# Shaping a minibinder for a TlpA family reductase

The target is a TlpA family protein disulfide reductase from Gammaproteobacteria.

Target sequence: MIKHKLITNLSVCLSLLFGSYAFAQKAPTFELPGDNKTINLKKLKGKVVYLDFWASWCAPCRKSFPWMNDMYSRYSDKNFSIIAVNLDASKSDAMKFLRGLPAKFDIAYDPDGIVASKYKLKVMPSSYLIDKNGALVFAHKGYREDDSNEIENKIRKLINSK

Starting binder sequence: DEEPDDPDRGAYILIGDQPLYFRGRHLRRAFRRLERVEREGTPEEYEALQRELAEEAAELAAQ

Predicted complex (target, then binder):
């Protein structure tokens, strides 16, 4: 019985040590099919990545695409990439959406929801900023708020770091 | 068009296999309930929340 109490006390100490750390966590890595290439997040280390999750049935997801095209046009030559991860079970549904709203940035296809599950996706639309070291540094969850200038400021700061 | 931050704009809550559409204050409330159940709830409470949110979304859609 003494050994059980000792083990319990050690477990509590370990919990306190880990619970005291606040740090940016690594973005889950992935490799997904794109339109004419493979999209691999690991190969984008050294770049800031804006990661977006969308589906064709998600009407609010349409509203972010013009802004993402604008961010791509401004920053794509400055160590910045955009990946929009599609969650449609059928690629044809995604293609219908894209015909009405062409993307200048990369589309990746996650029809089985594996990457969405790694990100513990709870709300759509959702988006994330990933820094040059692969750390998840910002999440924008749910419907978009009127803070597009704030998000762009974060992109610029991350591009200019290190 | 202007960047939307409109309380009447909506989003989908992803719970179980059903994307459920909410707008404005109903979206914020549904999201807070989901966050609480995922942090503190049981699988049974998660399933109960899924049923409650599905009924709420259907009621709102009927209006």
């Amino acid at each position: 019985m003494i050994k059980h109490k000792l083990i319990t006390n050690l477990s509590v100490c370990l919990s306190l040590l880990f619970g005291s750390y606040a740090f940016a966590q690594k973005a889950p890595t992935f490799e997904l099919p794109g339109d004419n290439k493979t999209i691999n997040l690991k190969k984008l280390k050294g770049k800031v990545v804006y990661l977006d999750f969308w589906a064709s049935w998600c009407a609010p997801c349409r509203k972010s695409f013009p802004w993402m095209n604008d961010m791509y046009s401004r920053y794509s030559d400055k160590n910045f990439s955009i990946i929009a991860v599609n969650l449609d079970a059928s690629k044809s549904d995604a293609m219908k959406f894209l015909r009405g709203l062409p993307a200048k940035f990369d589309i990746a296809y996650d029809p089985d929801g594996i990457v969405a599950s790694k990100y513990k996706l709870k709300v759509m639309p959702s988006s994330y900023l990933i820094d040059k070291n692969g750390a998840l540094v910002f999440a924008h969850k749910g419907y978009r708020e009127d803070d597009s200038n704030e998000i762009e400021n974060k992109i610029r700061k991350l591009i200019n770091s290190k | 068009d202007e960047e939307p931050d409109d309380p009447d704009r909506g989003a989908y809550i992803l719970i179980g296999d059903q994307p459920l559409y909410f707008r404005g204050r109903h979206l914020r409330r549904a999201f807070r309930r989901l966050e609480r159940v995922e942090r503190e709830g049981t699988p049974e409470e998660y399933e109960a929340l899924q049923r409650e949110l599905a009924e709420e979304a259907a009621e709102l859609a009927a209006q």

Every structure and outcome here is a computed prediction, untested by experiment.

## The first strand and its neighbours

Does changing binder alanine 11 to proline strengthen binding over the starting design, our first reference? No, predicted binding weakens sharply. Ala11, in the first strand, grazes target Pro60, Val123, Met124, Pro125 and Gly142, while the mutant cannot be placed reliably. Proline's ring and missing amide hydrogen may disrupt the strand.

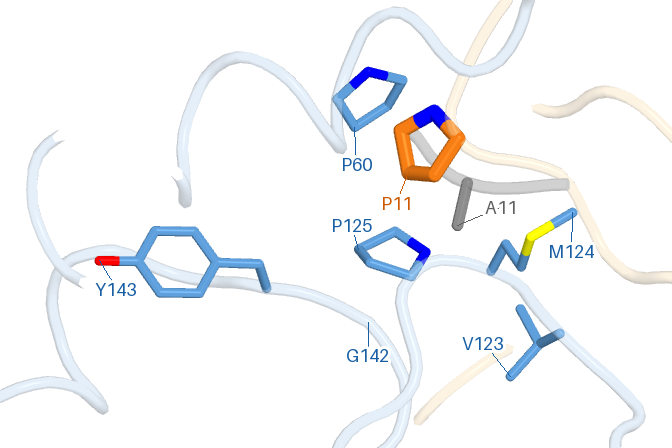
Alanine 11 (gray) to proline (orange), with target Pro60, Val123, Met124, Pro125, Gly142 and Tyr143 in blue. Throughout, dashed lines are the polar contacts of just the one model drawn; the discussion ignores those that don't recur across predictions.

Say we change binder alanine 11 to glycine and glutamate 38 to aspartate: gain, loss or no real change? A predicted gain, and this mutant becomes the reference. Gly11 no longer brushes target Pro60 or Val123, and the shorter Asp38, in the helix, keeps the salt bridge to target Lys122. Binder Asp6 gains a salt bridge to target Arg144, and binder Gly10 a backbone hydrogen bond to target Tyr143. Removing a methyl group may let the strand settle, but neither replacement can be credited alone.

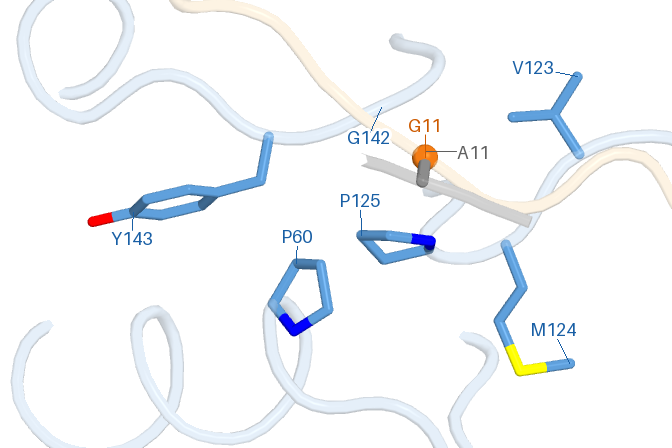
Alanine 11 to glycine, near target Met124, Pro125 and Gly142.

If I change binder leucine 27 to glycine, does binding go down? Yes, it is predicted to plummet, leaving no dependable pose. Leu27 only skims target Val123 and Gly142, which hardly explains the loss. Glycine may instead destabilize the binder's helix.

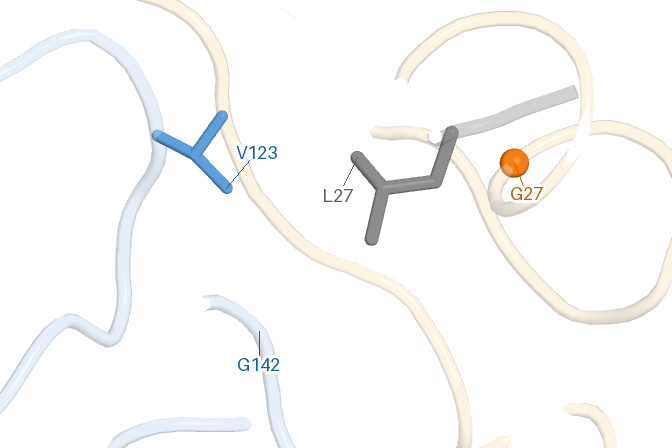
Leucine 27 to glycine, beside target Val123 and Gly142.

Will the mutant taking binder leucine 14 to phenylalanine bind worse? Yes, far worse in the model. From its loop, Leu14 nestles against target Trp57 and Leu121 through Met124, and pairs backbones with target Lys122. The mutant's placement is uncertain, perhaps because a rigid ring is too bulky here.

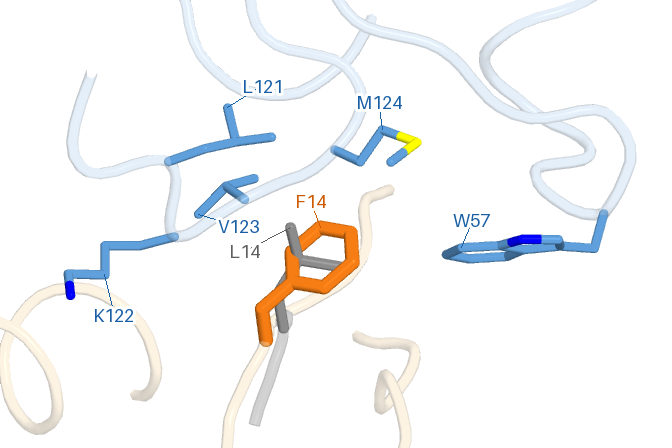
Leucine 14 to phenylalanine, among target Trp57 and Leu121 through Met124.

## Around target Arg144 and Lys122

What follows from changing binder aspartate 6 to phenylalanine and leucine 27 to alanine? Predicted binding becomes much weaker, with no convincing complex. Phenylalanine cannot reproduce the loop's salt bridge to target Arg144, and alanine removes hydrophobic bulk from the helix. Either replacement, or both, could be responsible.

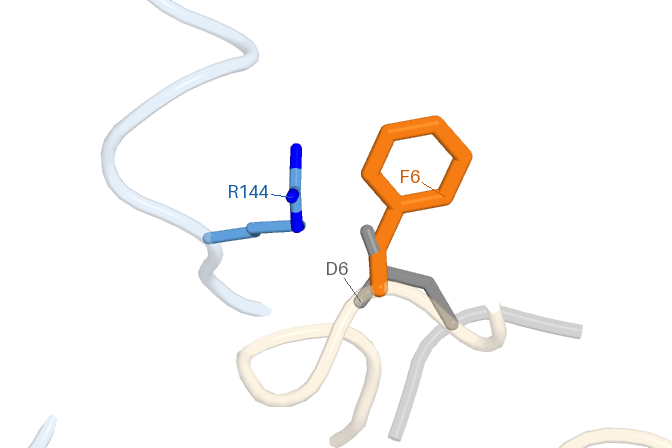
Aspartate 6 to phenylalanine, overlaid on the earlier pose beside target Arg144.

Does changing binder aspartate 38 to asparagine bring stronger binding? No, computed binding falls steeply and the pose becomes unreliable. Asp38 lies against target Lys122 in a salt bridge. Asparagine is similar in size but neutral, which suggests that the charge matters.

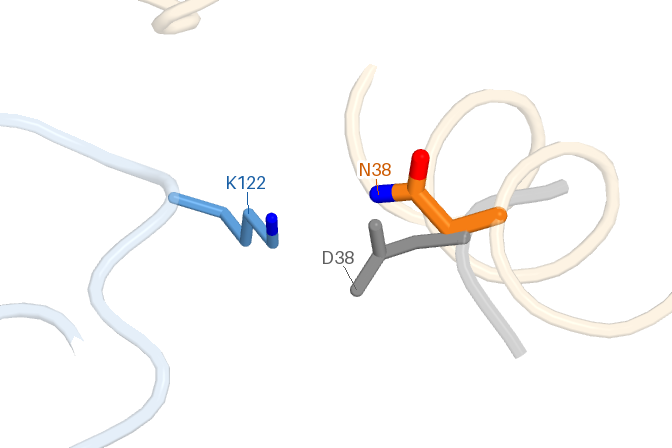
Aspartate 38 to asparagine, facing target Lys122.

Suppose we switch binder arginine 9 to tyrosine: gain, loss or neither? A modelled gain, giving a new reference. Both loop residues rest on target Gly142 and Arg144, but tyrosine trades a salt bridge with target Asp147 for a hydrogen bond to the backbone of target Lys141. Binder Glu35 also loses contact with target Lys122. The new bond, and less positive charge beside the target's arginine, may outweigh those losses.

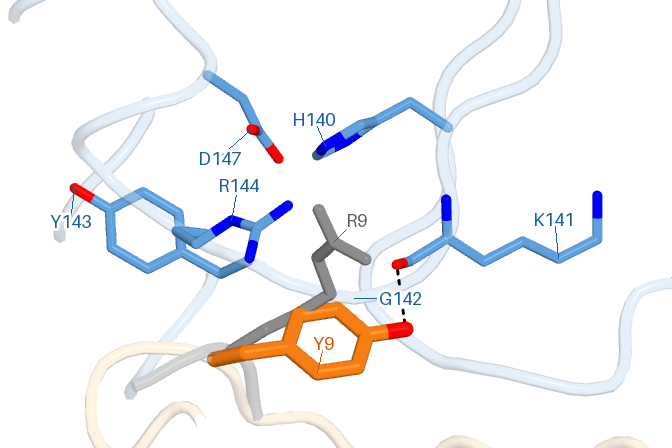
Arginine 9 to tyrosine, with target Lys141, Gly142, Arg144 and Asp147.

If I turn binder leucine 34 to asparagine, does binding drop? Yes, predicted binding drops heavily, and no trustworthy pose emerges. Leu34 leans from the helix onto target Lys122. A polar amide probably suits both the helix and that lysine's hydrocarbon stem less well.

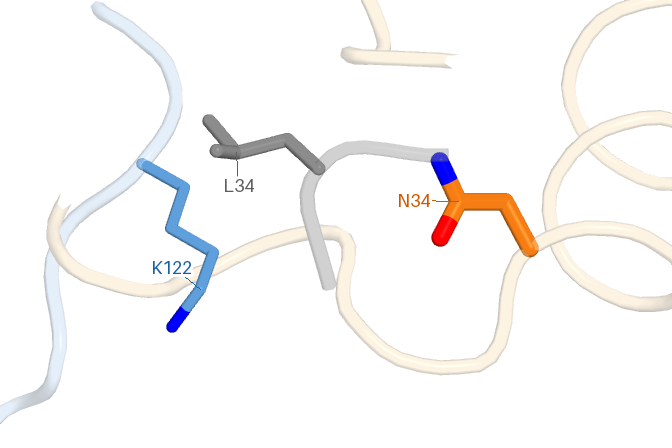
Leucine 34 to asparagine, overlaid on the earlier pose beside target Lys122.

Is the mutant taking binder phenylalanine 31 to leucine going to bind worse? No, it is predicted to bind better and becomes the reference. Phe31 reaches from the helix to target Lys122, Val123 and Lys141, and leucine keeps the latter two. Binder Ile13 now meets target Val123, and binder Glu35 forms a salt bridge with target Lys141. The smaller hydrophobic side chain may let its neighbours approach.

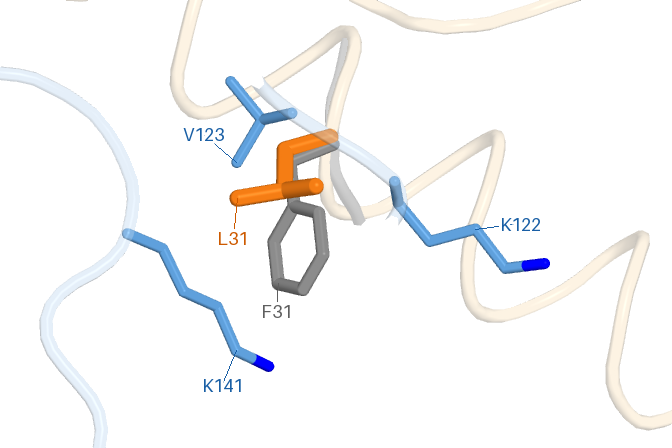
Phenylalanine 31 to leucine, against target Lys122, Val123 and Lys141.

## Along target Lys141 to Glu145

What consequence does changing binder tyrosine 9 to aspartate have? Expected binding becomes far weaker. Aspartate still touches target Arg144, but leaves target Gly142 and hydrogen bonds to the target backbone at Glu145 instead of Lys141. Binder Asp6 loses its salt bridge, and binder Glu3 nears the like-charged target Asp146. A new bridge from binder Asp8 to target Lys63 apparently cannot compensate.

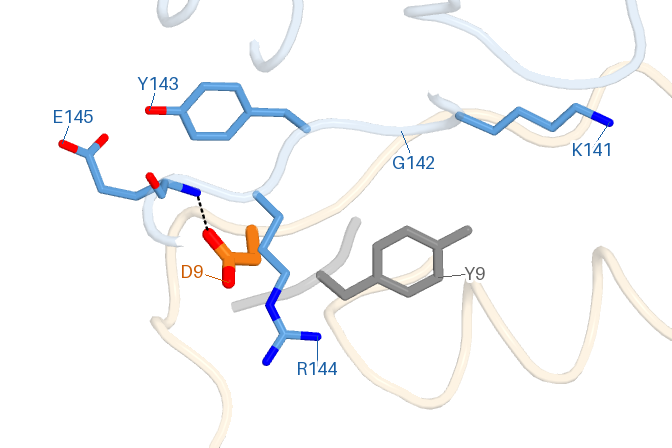
Tyrosine 9 to aspartate, along target Lys141 through Glu145.

Does changing binder tyrosine 9 to asparagine improve on the reference? No, predicted binding weakens greatly. The hydrogen bond again moves to target Glu145, and both the contact with target Gly142 and binder Asp6's bridge disappear, although binder Asp8 and Leu27 engage target Lys63 and Val123, respectively. Since asparagine is neutral, losing tyrosine's reach and ring seems a likelier shared cause than charge.

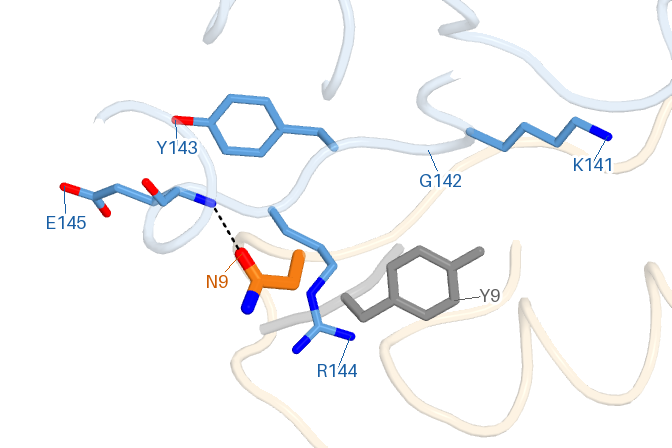
Tyrosine 9 to asparagine, along target Lys141 through Glu145.

## The strand and loop near target Pro60 and Tyr143

Say we convert binder glycine 10 to glutamate: gain, loss or no change? A computed gain, carried forward as the reference. This strand position keeps its backbone hydrogen bond to target Tyr143, while the new side chain lies against target Pro60 and Tyr143 and forms a salt bridge with target Lys63. Binder Tyr21 leaves target Pro60, but the added coverage plausibly outweighs that.

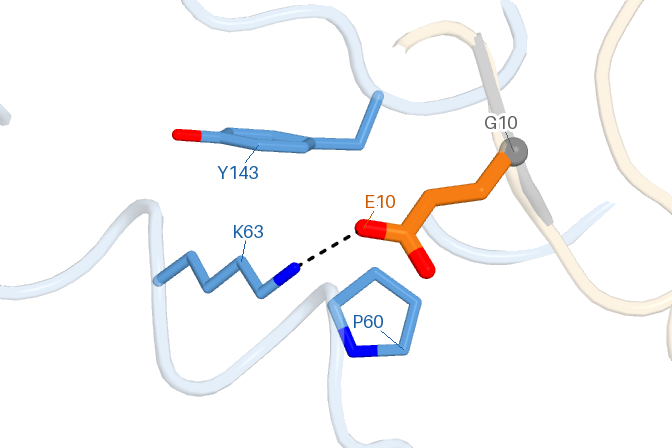
Glycine 10 to glutamate, with target Pro60, Lys63 and Tyr143.

So if I change binder tyrosine 12 to aspartate, does binding go down? No, predicted binding holds roughly steady, and the reference keeps tyrosine. Aspartate gives up target Cys58 and Pro60 but retains contact with target Trp57 and the strand's backbone bond to target Met124. Binder Tyr21 returns to target Pro60, possibly compensating.

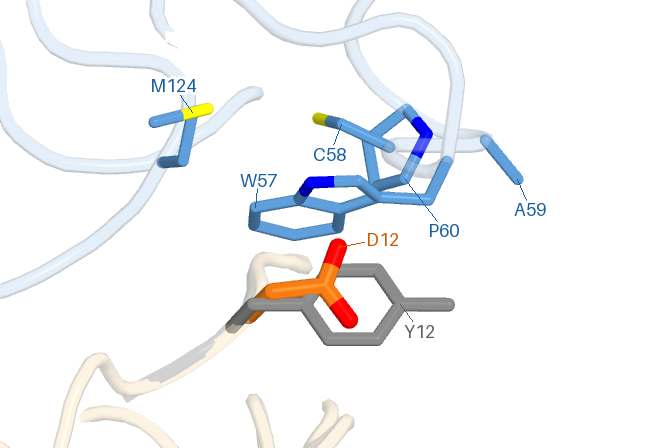
Tyrosine 12 to aspartate, near target Trp57, Cys58, Pro60 and Met124.

Will the mutant taking binder glutamate 10 to asparagine bind worse? No, about equally in the model, so glutamate stays. Asparagine loses the bridge to target Lys63 and the packing against target Tyr143, yet keeps the backbone bond and touches target Pro60. The salt bridge therefore looks dispensable.

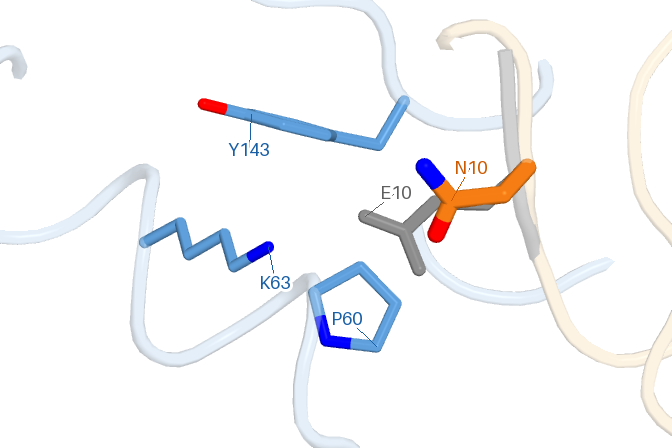
Glutamate 10 to asparagine, with target Pro60, Lys63 and Tyr143.

What does changing binder aspartate 8 to histidine do? Predicted binding is essentially unchanged, and the reference stands. Either loop residue merely brushes target Tyr143 and Arg144, so little seems to depend on it. Binder Asp6 approaches the like-charged target Asp146 without evident cost.

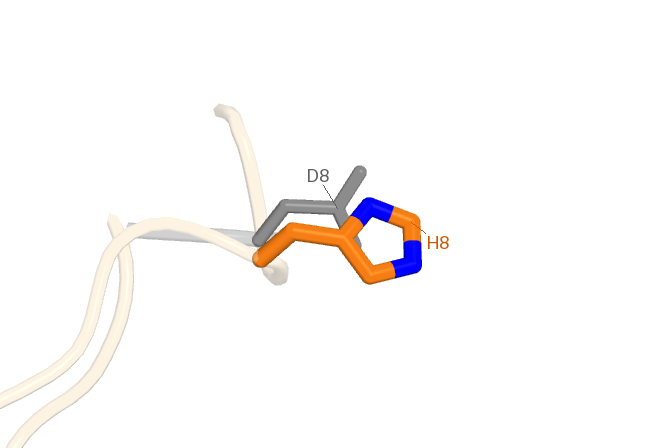
Aspartate 8 to histidine, with no target residue near enough to show.

Does changing binder tyrosine 12 to arginine strengthen binding? No, modelled binding weakens, so tyrosine remains. Like aspartate, arginine keeps target Trp57 and the backbone bond to target Met124 while losing target Cys58 and Pro60, so those losses alone cannot explain it. The difference may lie in its positive charge, or in binder Tyr21 not stepping in.

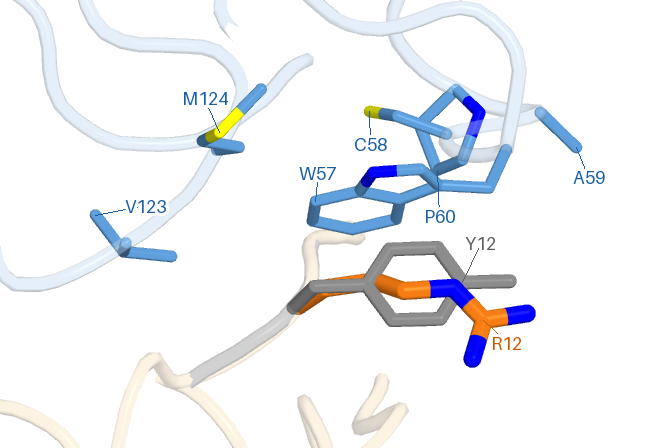
Tyrosine 12 to arginine, near target Trp57, Cys58, Pro60 and Met124.

Suppose we change binder glutamate 10 to methionine: gain, loss or neither? No real change is predicted, and glutamate is retained. Methionine keeps the backbone bond and covers target Pro60, Lys63 and Tyr143 without a salt bridge, while binder Asp6 nears target Asp146. All three side chains tried in glycine's place reach target Pro60, which may be their common advantage.

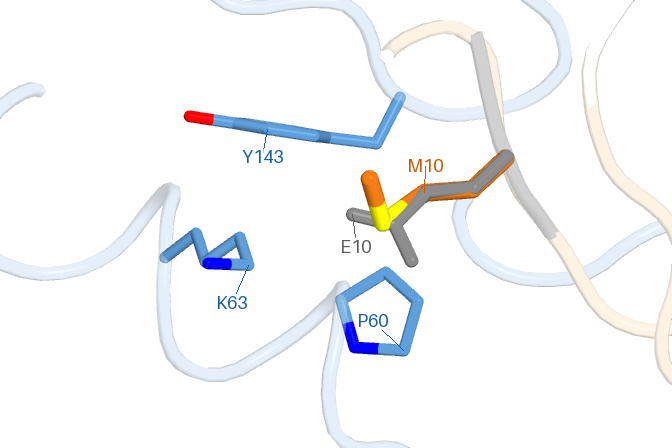
Glutamate 10 to methionine, with target Pro60, Lys63 and Tyr143.

## What this target wants from a binder

The best design, predicted to bind far better than the start, combines alanine 11 to glycine, glutamate 38 to aspartate, arginine 9 to tyrosine, phenylalanine 31 to leucine and glycine 10 to glutamate.

Final binder sequence: DEEPDDPDYEGYILIGDQPLYFRGRHLRRALRRLERVDREGTPEEYEALQRELAEEAAELAAQ

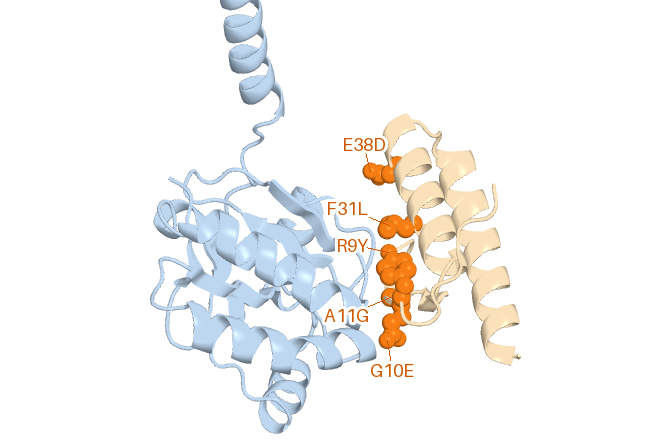
The final complex, with the target pale blue, the binder pale orange and the changed side chains as orange spheres.

The predictions favor backbone hydrogen bonds from binder positions 10, 12 and 14 to target Tyr143, Met124 and Lys122. Around that spine, they prefer a binder with tyrosine at 9, leucines at 14, 27, 31 and 34, and a side chain at 10 that reaches target Pro60, charged or not. They also favor an acid at binder position 38 facing target Lys122. Binder Gly11 and the bridge from binder Asp6 to target Arg144 accompany the better designs, though neither is isolated.

On the binder, position 8 tolerates histidine, and position 12 accepts aspartate better than arginine. The models argue against proline at 11, phenylalanine at 14, short polar residues at 9, glycine at 27 and asparagine at 34 or 38.